Engineer: The surface this antibody Fv covers on MutT, a DNA mismatch repair protein from Thermodesulfobacteriota, is mostly a stretch of helices and loops near the C-terminus.

Target: MEFHYLARGITYVNGQILLARQRGAINTFLPVGHIRNGESAEAALAREIEEEIGNKVIVKRFIGAVESTWKENELENHEINLVFEFTMPDIDWTTPPCSNENHLEFILAEPTELKKYNLQPYPLVKCIMNWKDNYNCFWGSTINQYT

Starting Fv: VH: EVQLVQSGAEVKKPGASVKVSCKASGYTFTNHQIYWVRQAPGQGLEWIGEIYINFNVKNFNEKFKSRATLTVDTSTSTAYLELSSLRSEDTAVYYCARENQGHYWGQGTLVTVSS VL: DIQMTQSPSSLSASVGDRVTITCKASQNVDVALAWFQQKPGKAPKGLIYSASTLASGVPSRFSGSGSGTDFTLTISSLQPEDFATYYCQQDLGAADTFGQGTKVEIK

Structure prediction before any mutation:
């Protein structure tokens, strides 16, 4: 089993939310950074997005967390996603930003499209659709302790 | 205390429309979606659809998609279900509900469709 | 749509009995499953969400278990106020769906 300690970001601009996808994949996910030992979640998020896109990131409030498990090639994975609002003040939002990695793409999606883009982990879809101007932090889980 | 209070019973003829209201209190109205469920006499629960208020996102049971309209008035914290082209099989109690941490339900609104 | 099938459709039981109701989904719904209680003439009341989490104010004799496609509601010692109809609901799919209900009656 591998454990993933993750910071994820939501940015809402021009009626759209920024998603990431590996090229050719079905699933999308929020922009993400693995949190290093001794690093805050906010710093990890800013660092990874700035490396990926090349623009300055300003991390805003914590908006919730989601835990999940999944399998890849018989390897179990367990993740905790700490989710923050962020902005990129110096970017041109008329098109999706380009990734510095060839296998990764960004998508600007309407909130109505989150299910269509198969956003993972799945509890995020409802959490995000209730998010705007919501000051309660959300909690989501795909894990059932009594199964 | 979270409360959902619905409008009163309605009697309609086939082909008419009905609009049921659901007034929410005890929480920030825009923070949670409202969904609608109906129950015909002696039958189980049937999901109609839902509205996510902040983004105005709506999902429907395909059975109702062409006849159901979901709206909100955020100034009064009120959600509405309108069902058009009524038939006798639309006779049911209509419930609004709020999802999150245990689900909260309105008291129900009986809609009777008869000629 | 994801179909939910409850078993049994009805049962008769005595106060103090252990009651078990099952719910089967036509597709994997992970833990996106809730249980509701409904008494005649009343709105449904939430008992359990996320398959196993007890809703606020619900007595501990109620419990839920399962994930994926197979789920169980258990009442460990049936009380007079527990005679009602019970429904499961999934909310993972594009449309939510309910099971057909299980009526628990006094023996």
């Amino acid at each position: 089993m591998e454990f993933h300690y993750l910071a994820r970001g939501i940015t809402y601009v021009n009626g759209q939310i920024l998603l990431a996808r590996q090229r050719g994949a079905i699933n999308t996910f929020l922009p993400v950074g693995h949190i290093r030992n001794g690093e805050s979640a906010e710093a990890a998020l800013a660092r990874e997005i700035e490396e990926e896109i090349g623009n300055k990131v300003i991390v805003k409030r914590f908006i919730g967390a989601v835990e999940s498990t999944w399998k890849e090639n018989e390897l179990e994975n367990h993740e905790i996603n700490l989710v923050f609002e962020f902005t990129m003040p110096d970017i041109d939002w008329t098109t999706p930003p380009c990734s510095n990695e060839n296998h990764l793409e960004f998508i600007l999606a309407e909130p109505t499209e989150l299910k269509k883009y198969n956003l993972q982990p799945y509890p995020l879809v409802k959490c995000i659709m209730n998010w705007k101007d919501n000051y309660n932090c959300f909690w989501g889980s795909t894990i059932n302790q009594y199964t | 205390e979270v409360q959902l209070v619905q409008s009163g019973a309605e009697v309609k003829k086939p082909g008419a429309s009905v609009k049921v209201s659901c007034k929410a209190s005890g929480y920030t109205f825009t923070n949670h979606q409202i969904y609608w469920v109906r129950q015909a006499p002696g039958q189980g629960l049937e999901w109609i659809g839902e509205i996510y208020i902040n983004f105005n996102v709506k999902n429907f049971n395909e059975k109702f998609k062409s006849r159901a309209t979901l709206t909100v008035d955020t100034s009064t914290s009120t959600a509405y279900l309108e069902l058009s082209s009524l038939r006798s099989e639309d006779t049911a109690v209509y419930y609004c509900a709020r999802e999150n941490q245990g689900h909260y339900w309105g008291q129900g609104t009986l809609v009777t469709v008869s000629s | 749509d994801i179909q939910m099938t409850q078993s049994p459709s009805s049962l008769s039981a005595s106060v103090g009995d252990r009651v078990t109701i099952t719910c089967k989904a036509s597709q994997n719904v992970d833990v996106a499953l809730a249980w509701f209680q409904q008494k005649p003439g009343k709105a449904p009341k939430g008992l359990i969400y996320s398959a196993s989490t007890l809703a606020s104010g619900v007595p501990s004799r109620f419990s839920g278990s399962g994930s994926g496609t197979d789920f169980t509601l258990t009442i460990s010692s049936l009380q007079p106020e527990d005679f009602a109809t019970y429904y499961c609901q999934q909310d993972l799919g594009a449309a939510d769906t309910f099971g057909q209900g299980t009526k628990v009656e006094i023996k």

Analyst: Every structure and effect here is predicted, and none is measured. Numbering is sequential along each chain. Residues marked HC or LC belong to the antibody's heavy or light chain, and unmarked ones to the target. The template is the best design so far.

Engineer: What does HC Asn31 to Arg do in CDR-H1?

Analyst: Predicted affinity falls. The asparagine lies against Asn134 and hydrogen-bonds to it, a pairing that a long, charged arginine may not reproduce. The variant has no reliable pose to confirm that.

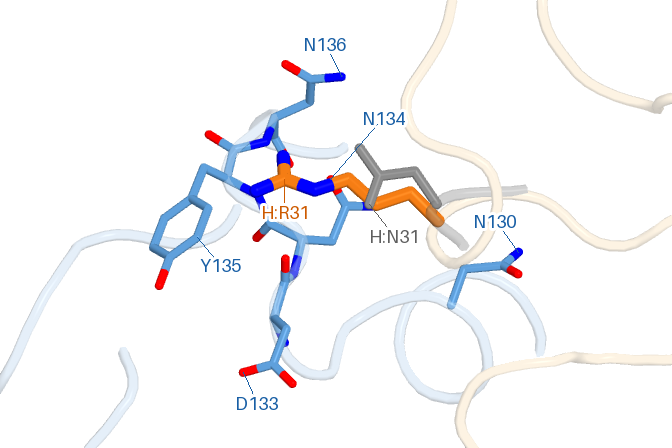
HC Asn31 to Arg, overlaid on the template's pose near Asn134 and Tyr135, with the old side chain gray, the new one orange and target residues blue. Dashes in these pictures mark polar contacts in a single prediction; only those that persist from model to model count as bonds in the text.

Engineer: And LC Asp91 to Thr, in CDR-L3?

Analyst: That is computed to be strongly unfavorable. The aspartate holds Lys126 through a salt bridge and a backbone hydrogen bond. Neutral threonine cannot pair charges, which probably matters, though its placement is uncertain.

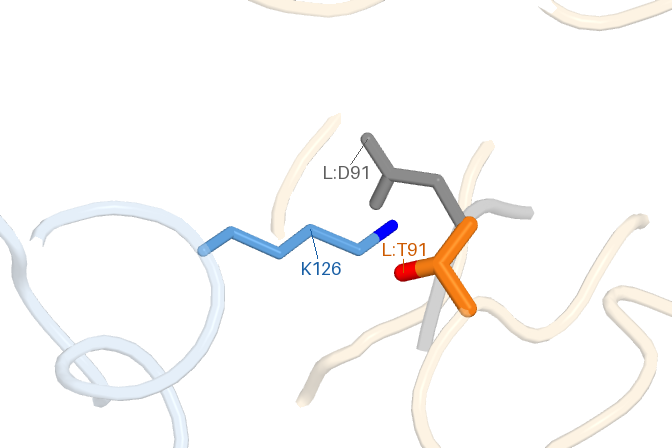
LC Asp91 to Thr beside Lys126.

Engineer: How about HC Tyr52 to His with HC Asn54 to Leu, in CDR-H2?

Analyst: The variant is much less likely to bind, by the model. The tyrosine rests on Lys126, Met129 and Asn130, while the asparagine hydrogen-bonds to the backbone of Asn130 and Lys132. Histidine is smaller and leucine's side chain cannot hydrogen-bond, so either could be responsible.

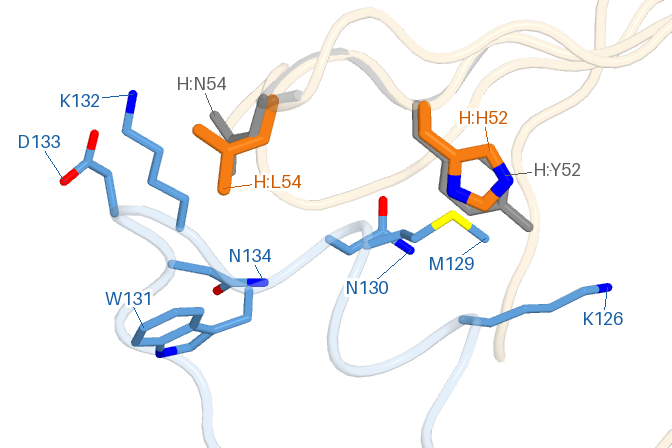
HC Tyr52 to His and HC Asn54 to Leu, overlaid on the template's pose near Lys126, Met129, Asn130 and Lys132.

Engineer: What happens with LC Asp91 to Gly?

Analyst: Predicted affinity falls, though less than with threonine. Both remove the carboxylate facing Lys126, suggesting the charge matters. Neither yields a dependable pose to explain the difference.

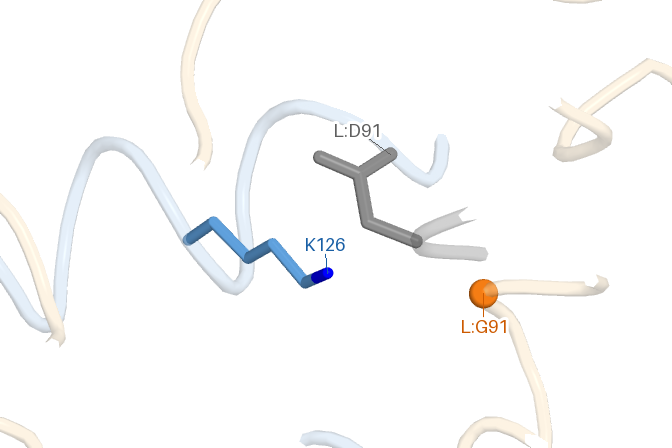
LC Asp91 to Gly beside Lys126.

Engineer: And LC Ser50 to Gly, in CDR-L2?

Analyst: It is computed to be unfavorable. The serine makes no consistent contact with the target, so contacts don't explain this. Glycine might loosen the loop.

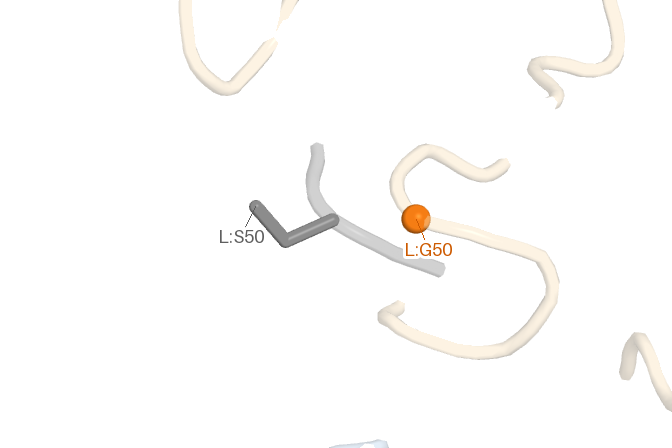
LC Ser50 to Gly, with no target residue close enough to draw.

Engineer: What about LC Val29 to Asp, in CDR-L1?

Analyst: This design is less likely to bind, by the model. The valine only grazes Tyr122. A hydrophobic residue here often supports the loop from within, where a charge could be disruptive.

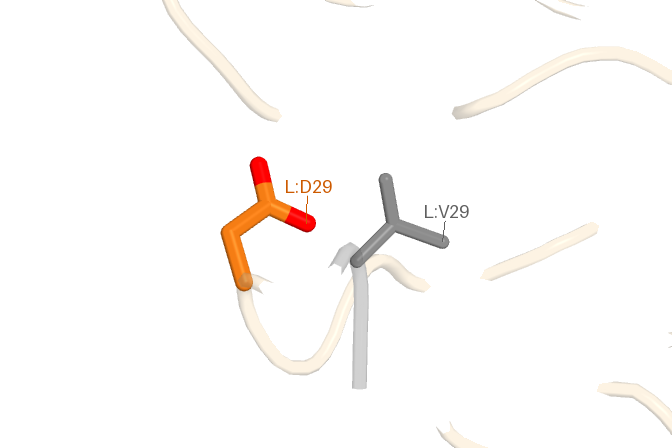
LC Val29 to Asp, overlaid on the template's pose, with no target residue close enough to draw.

Engineer: Suppose HC Tyr52 to Pro comes with LC Asp30 to Asn?

Analyst: Predicted affinity falls sharply. Proline removes the ring covering Met129 and its neighbors and constrains the backbone, while asparagine neutralizes a residue lying against Tyr122. This trial cannot separate the two effects.

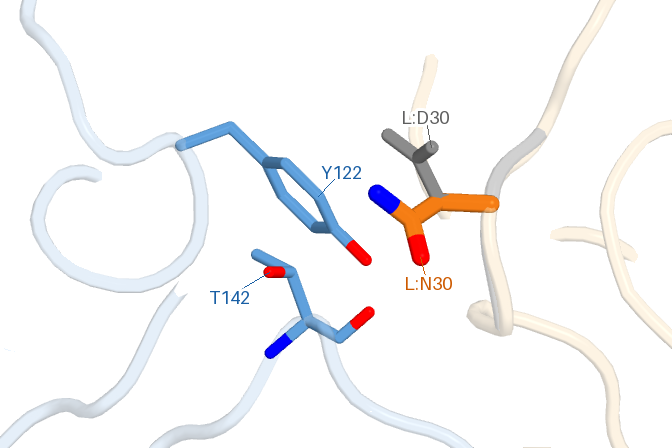
LC Asp30 to Asn, overlaid on the template's pose near Tyr122 and Thr142.

Engineer: And HC Tyr52 to Phe alone?

Analyst: The substitution is computed to be strongly unfavorable. Only the hydroxyl goes, and it has no modelled hydrogen bond to the target. The tyrosine's packing on Lys126, Met129 and Asn130 doesn't explain so large a loss, but a ring alone seems insufficient.

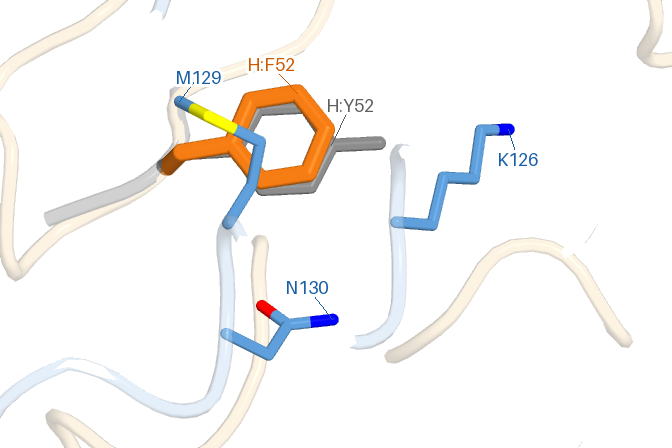
HC Tyr52 to Phe beside Lys126, Met129 and Asn130.

Engineer: What does LC Val31 to Gly do in CDR-L1?

Analyst: Predicted affinity rises, and this becomes the template. Valine leans on Thr142, whereas glycine gives that up and makes a backbone hydrogen bond to Tyr122, perhaps because the loop settles differently. The backbone hydrogen bond of LC Asp91 also moves from Lys126 to Lys115.

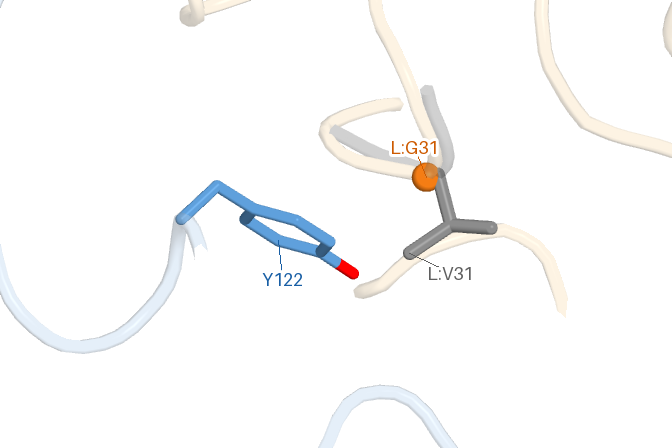
LC Val31 to Gly near Tyr122, with the earlier binder overlaid on the new pose.

Engineer: How does LC Asp30 to Glu fare?

Analyst: It is computed to be favorable and is carried forward. The longer acid still lies against Tyr122 but loses the aspartate's hydrogen bond to Gln120. Elsewhere, LC Ser52 gains a hydrogen bond to the Gln145 backbone and framework LC Gly66 one to Asn144, while HC Glu50 and LC Asp91 release Lys115. The benefit may come from this wider shift.

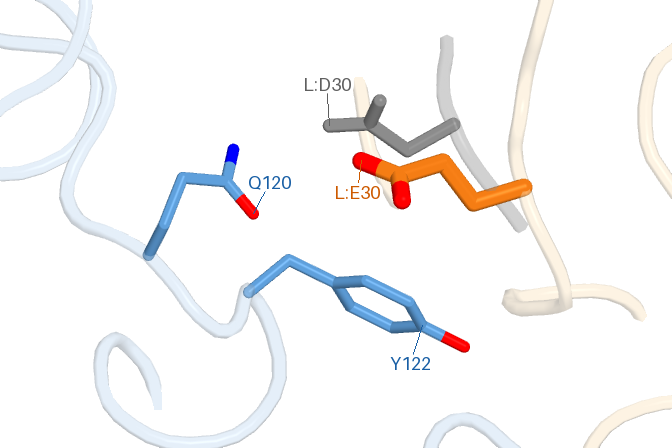
LC Asp30 to Glu beside Gln120 and Tyr122.

Engineer: And LC Glu30 to Asp together with LC Ala32 to Gly?

Analyst: That pair is far less likely to bind, by the model. Both original residues touch Tyr122, and the alanine adds a backbone hydrogen bond. Glycine removes a methyl group and may leave the loop too flexible beside LC Gly31, but the reversion could contribute too.

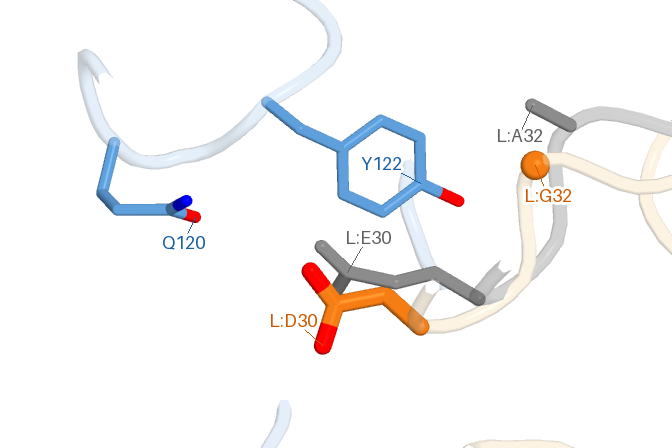
LC Glu30 to Asp and LC Ala32 to Gly near Gln120 and Tyr122.

Engineer: What about HC Phe55 to Tyr, in CDR-H2?

Analyst: Predicted affinity falls steeply. Phenylalanine nestles among Tyr12, Pro111, Met129, Trp131 and Lys132. Tyrosine gains a hydrogen bond to Tyr12 but loses Pro111 and Trp131, and HC Asn31 stops packing on Asn134. A regained salt bridge from HC Glu50 to Lys115 does not compensate. This largely nonpolar pocket seems to accommodate a hydroxyl poorly.

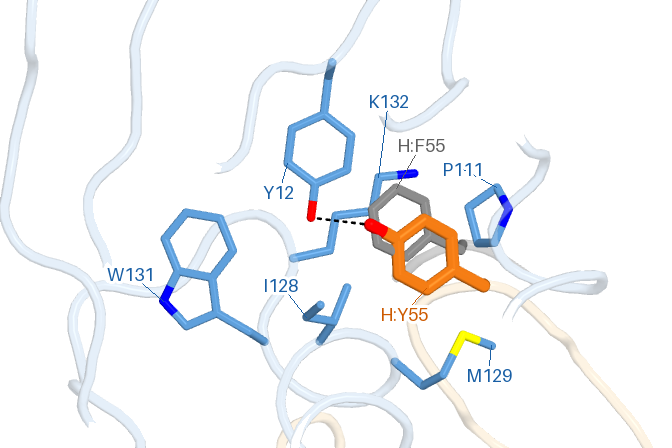
HC Phe55 to Tyr among Tyr12, Pro111, Met129, Trp131 and Lys132.

Engineer: And LC Gly31 to Thr?

Analyst: The variant is more likely to bind, by the model, and becomes the template. Threonine keeps the backbone hydrogen bond to Tyr122, adds another to that residue and one to the Thr142 backbone, and packs against Thr142. It is shaped like valine, so its hydroxyl plausibly makes the difference. HC Asn54 meanwhile loses its bond to the Asn130 backbone.

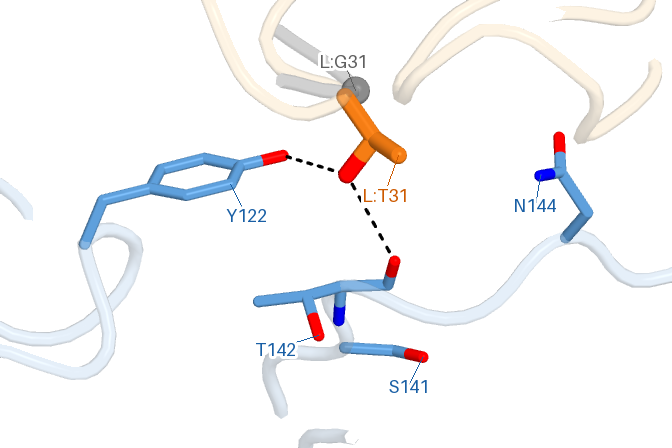
LC Gly31 to Thr near Tyr122 and Thr142.

Engineer: What does LC Glu30 to Asn do?

Analyst: Predicted affinity is about unchanged, so the template stays. Both side chains rest on Tyr122, suggesting that this contact needs no negative charge.

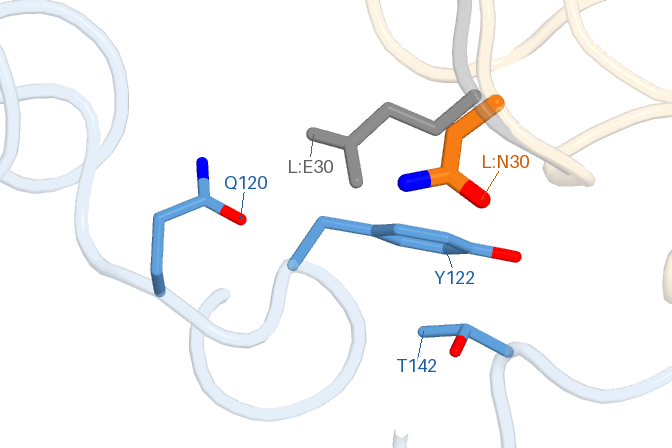
LC Glu30 to Asn near Gln120, Tyr122 and Thr142.

Engineer: And LC Gly93 to Asn, in CDR-L3?

Analyst: It is computed to be roughly neutral and is not kept. Glycine's backbone hydrogen bond to Lys115 gives way to a glancing contact, while LC Asp91 regains one to Lys126. The changes may cancel.

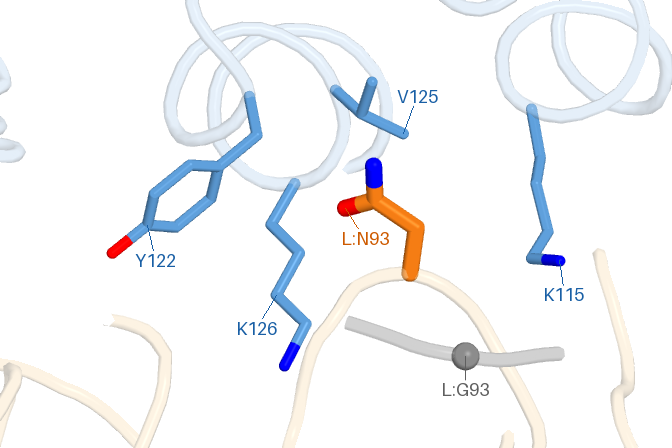
LC Gly93 to Asn near Lys115 and Lys126, with the earlier binder overlaid on the new pose.

Engineer: How about LC Glu30 to Asp with LC Leu92 to Tyr?

Analyst: Predicted affinity rises, and both are carried forward. Each position still packs on Tyr122, and the new CDR-L3 tyrosine also hydrogen-bonds to Asn118 and Gln120. Reaching those polar groups, which leucine cannot bond with, is a plausible explanation, although the tyrosine is not tested alone.

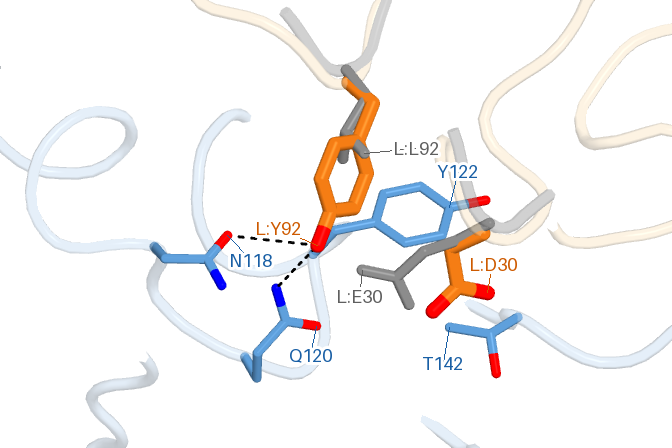
LC Glu30 to Asp and LC Leu92 to Tyr near Asn118, Gln120 and Tyr122.

Engineer: And HC Asn31 to Lys with LC Thr31 to Arg?

Analyst: The combination is computed to be strongly unfavorable. Lysine leaves Asn134 for Tyr135. Arginine keeps the bond to the Thr142 backbone but loses the packing there and both bonds to Tyr122. HC Asn54 and HC Phe55 also release Lys132, and the latter loses Trp131, despite new links from HC Thr30 to Tyr135 and HC Glu50 to Lys115. Either long side chain could be unsettling the fit.

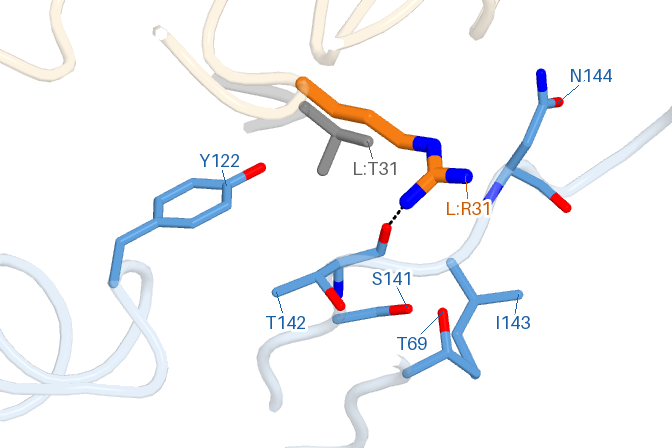
LC Thr31 to Arg near Tyr122, Thr142 and Asn144.

Engineer: Which design is best overall?

Analyst: The one with LC Val31 to Thr and LC Leu92 to Tyr, with LC Asp30 restored. Its predicted affinity is far above the start's, and its interface is modelled with confidence.

Final Fv: VH: EVQLVQSGAEVKKPGASVKVSCKASGYTFTNHQIYWVRQAPGQGLEWIGEIYINFNVKNFNEKFKSRATLTVDTSTSTAYLELSSLRSEDTAVYYCARENQGHYWGQGTLVTVSS VL: DIQMTQSPSSLSASVGDRVTITCKASQNVDTALAWFQQKPGKAPKGLIYSASTLASGVPSRFSGSGSGTDFTLTISSLQPEDFATYYCQQDYGAADTFGQGTKVEIK

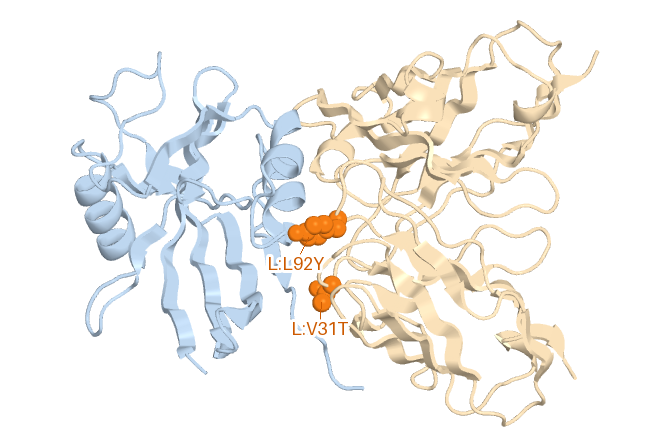
The final complex, with the target pale blue, the binder pale orange and side chains differing from the start as orange spheres.

Engineer: So what does this target want from a binder?

Analyst: The predictions favor keeping tyrosine at HC 52 and phenylalanine at HC 55 around Met129, with asparagines at HC 31 and HC 54 for Asn134 and the Lys132 backbone. Lys126 suits acidic partners, LC Asp91 and HC Glu99, though only the former is varied here. Around Tyr122, they favor packing combined with hydrogen bonds: a small hydroxyl-bearing threonine at LC 31, alanine at LC 32 and probably tyrosine at LC 92. LC 30 and LC 93 allow some variation.

They disfavor removing the charge at LC 91, swapping phenylalanine and tyrosine at either CDR-H2 position, and placing long basic residues at HC 31 or possibly LC 31. They also favor leaving LC Val29 and LC Ser50 alone, even though these make little or no contact with the target.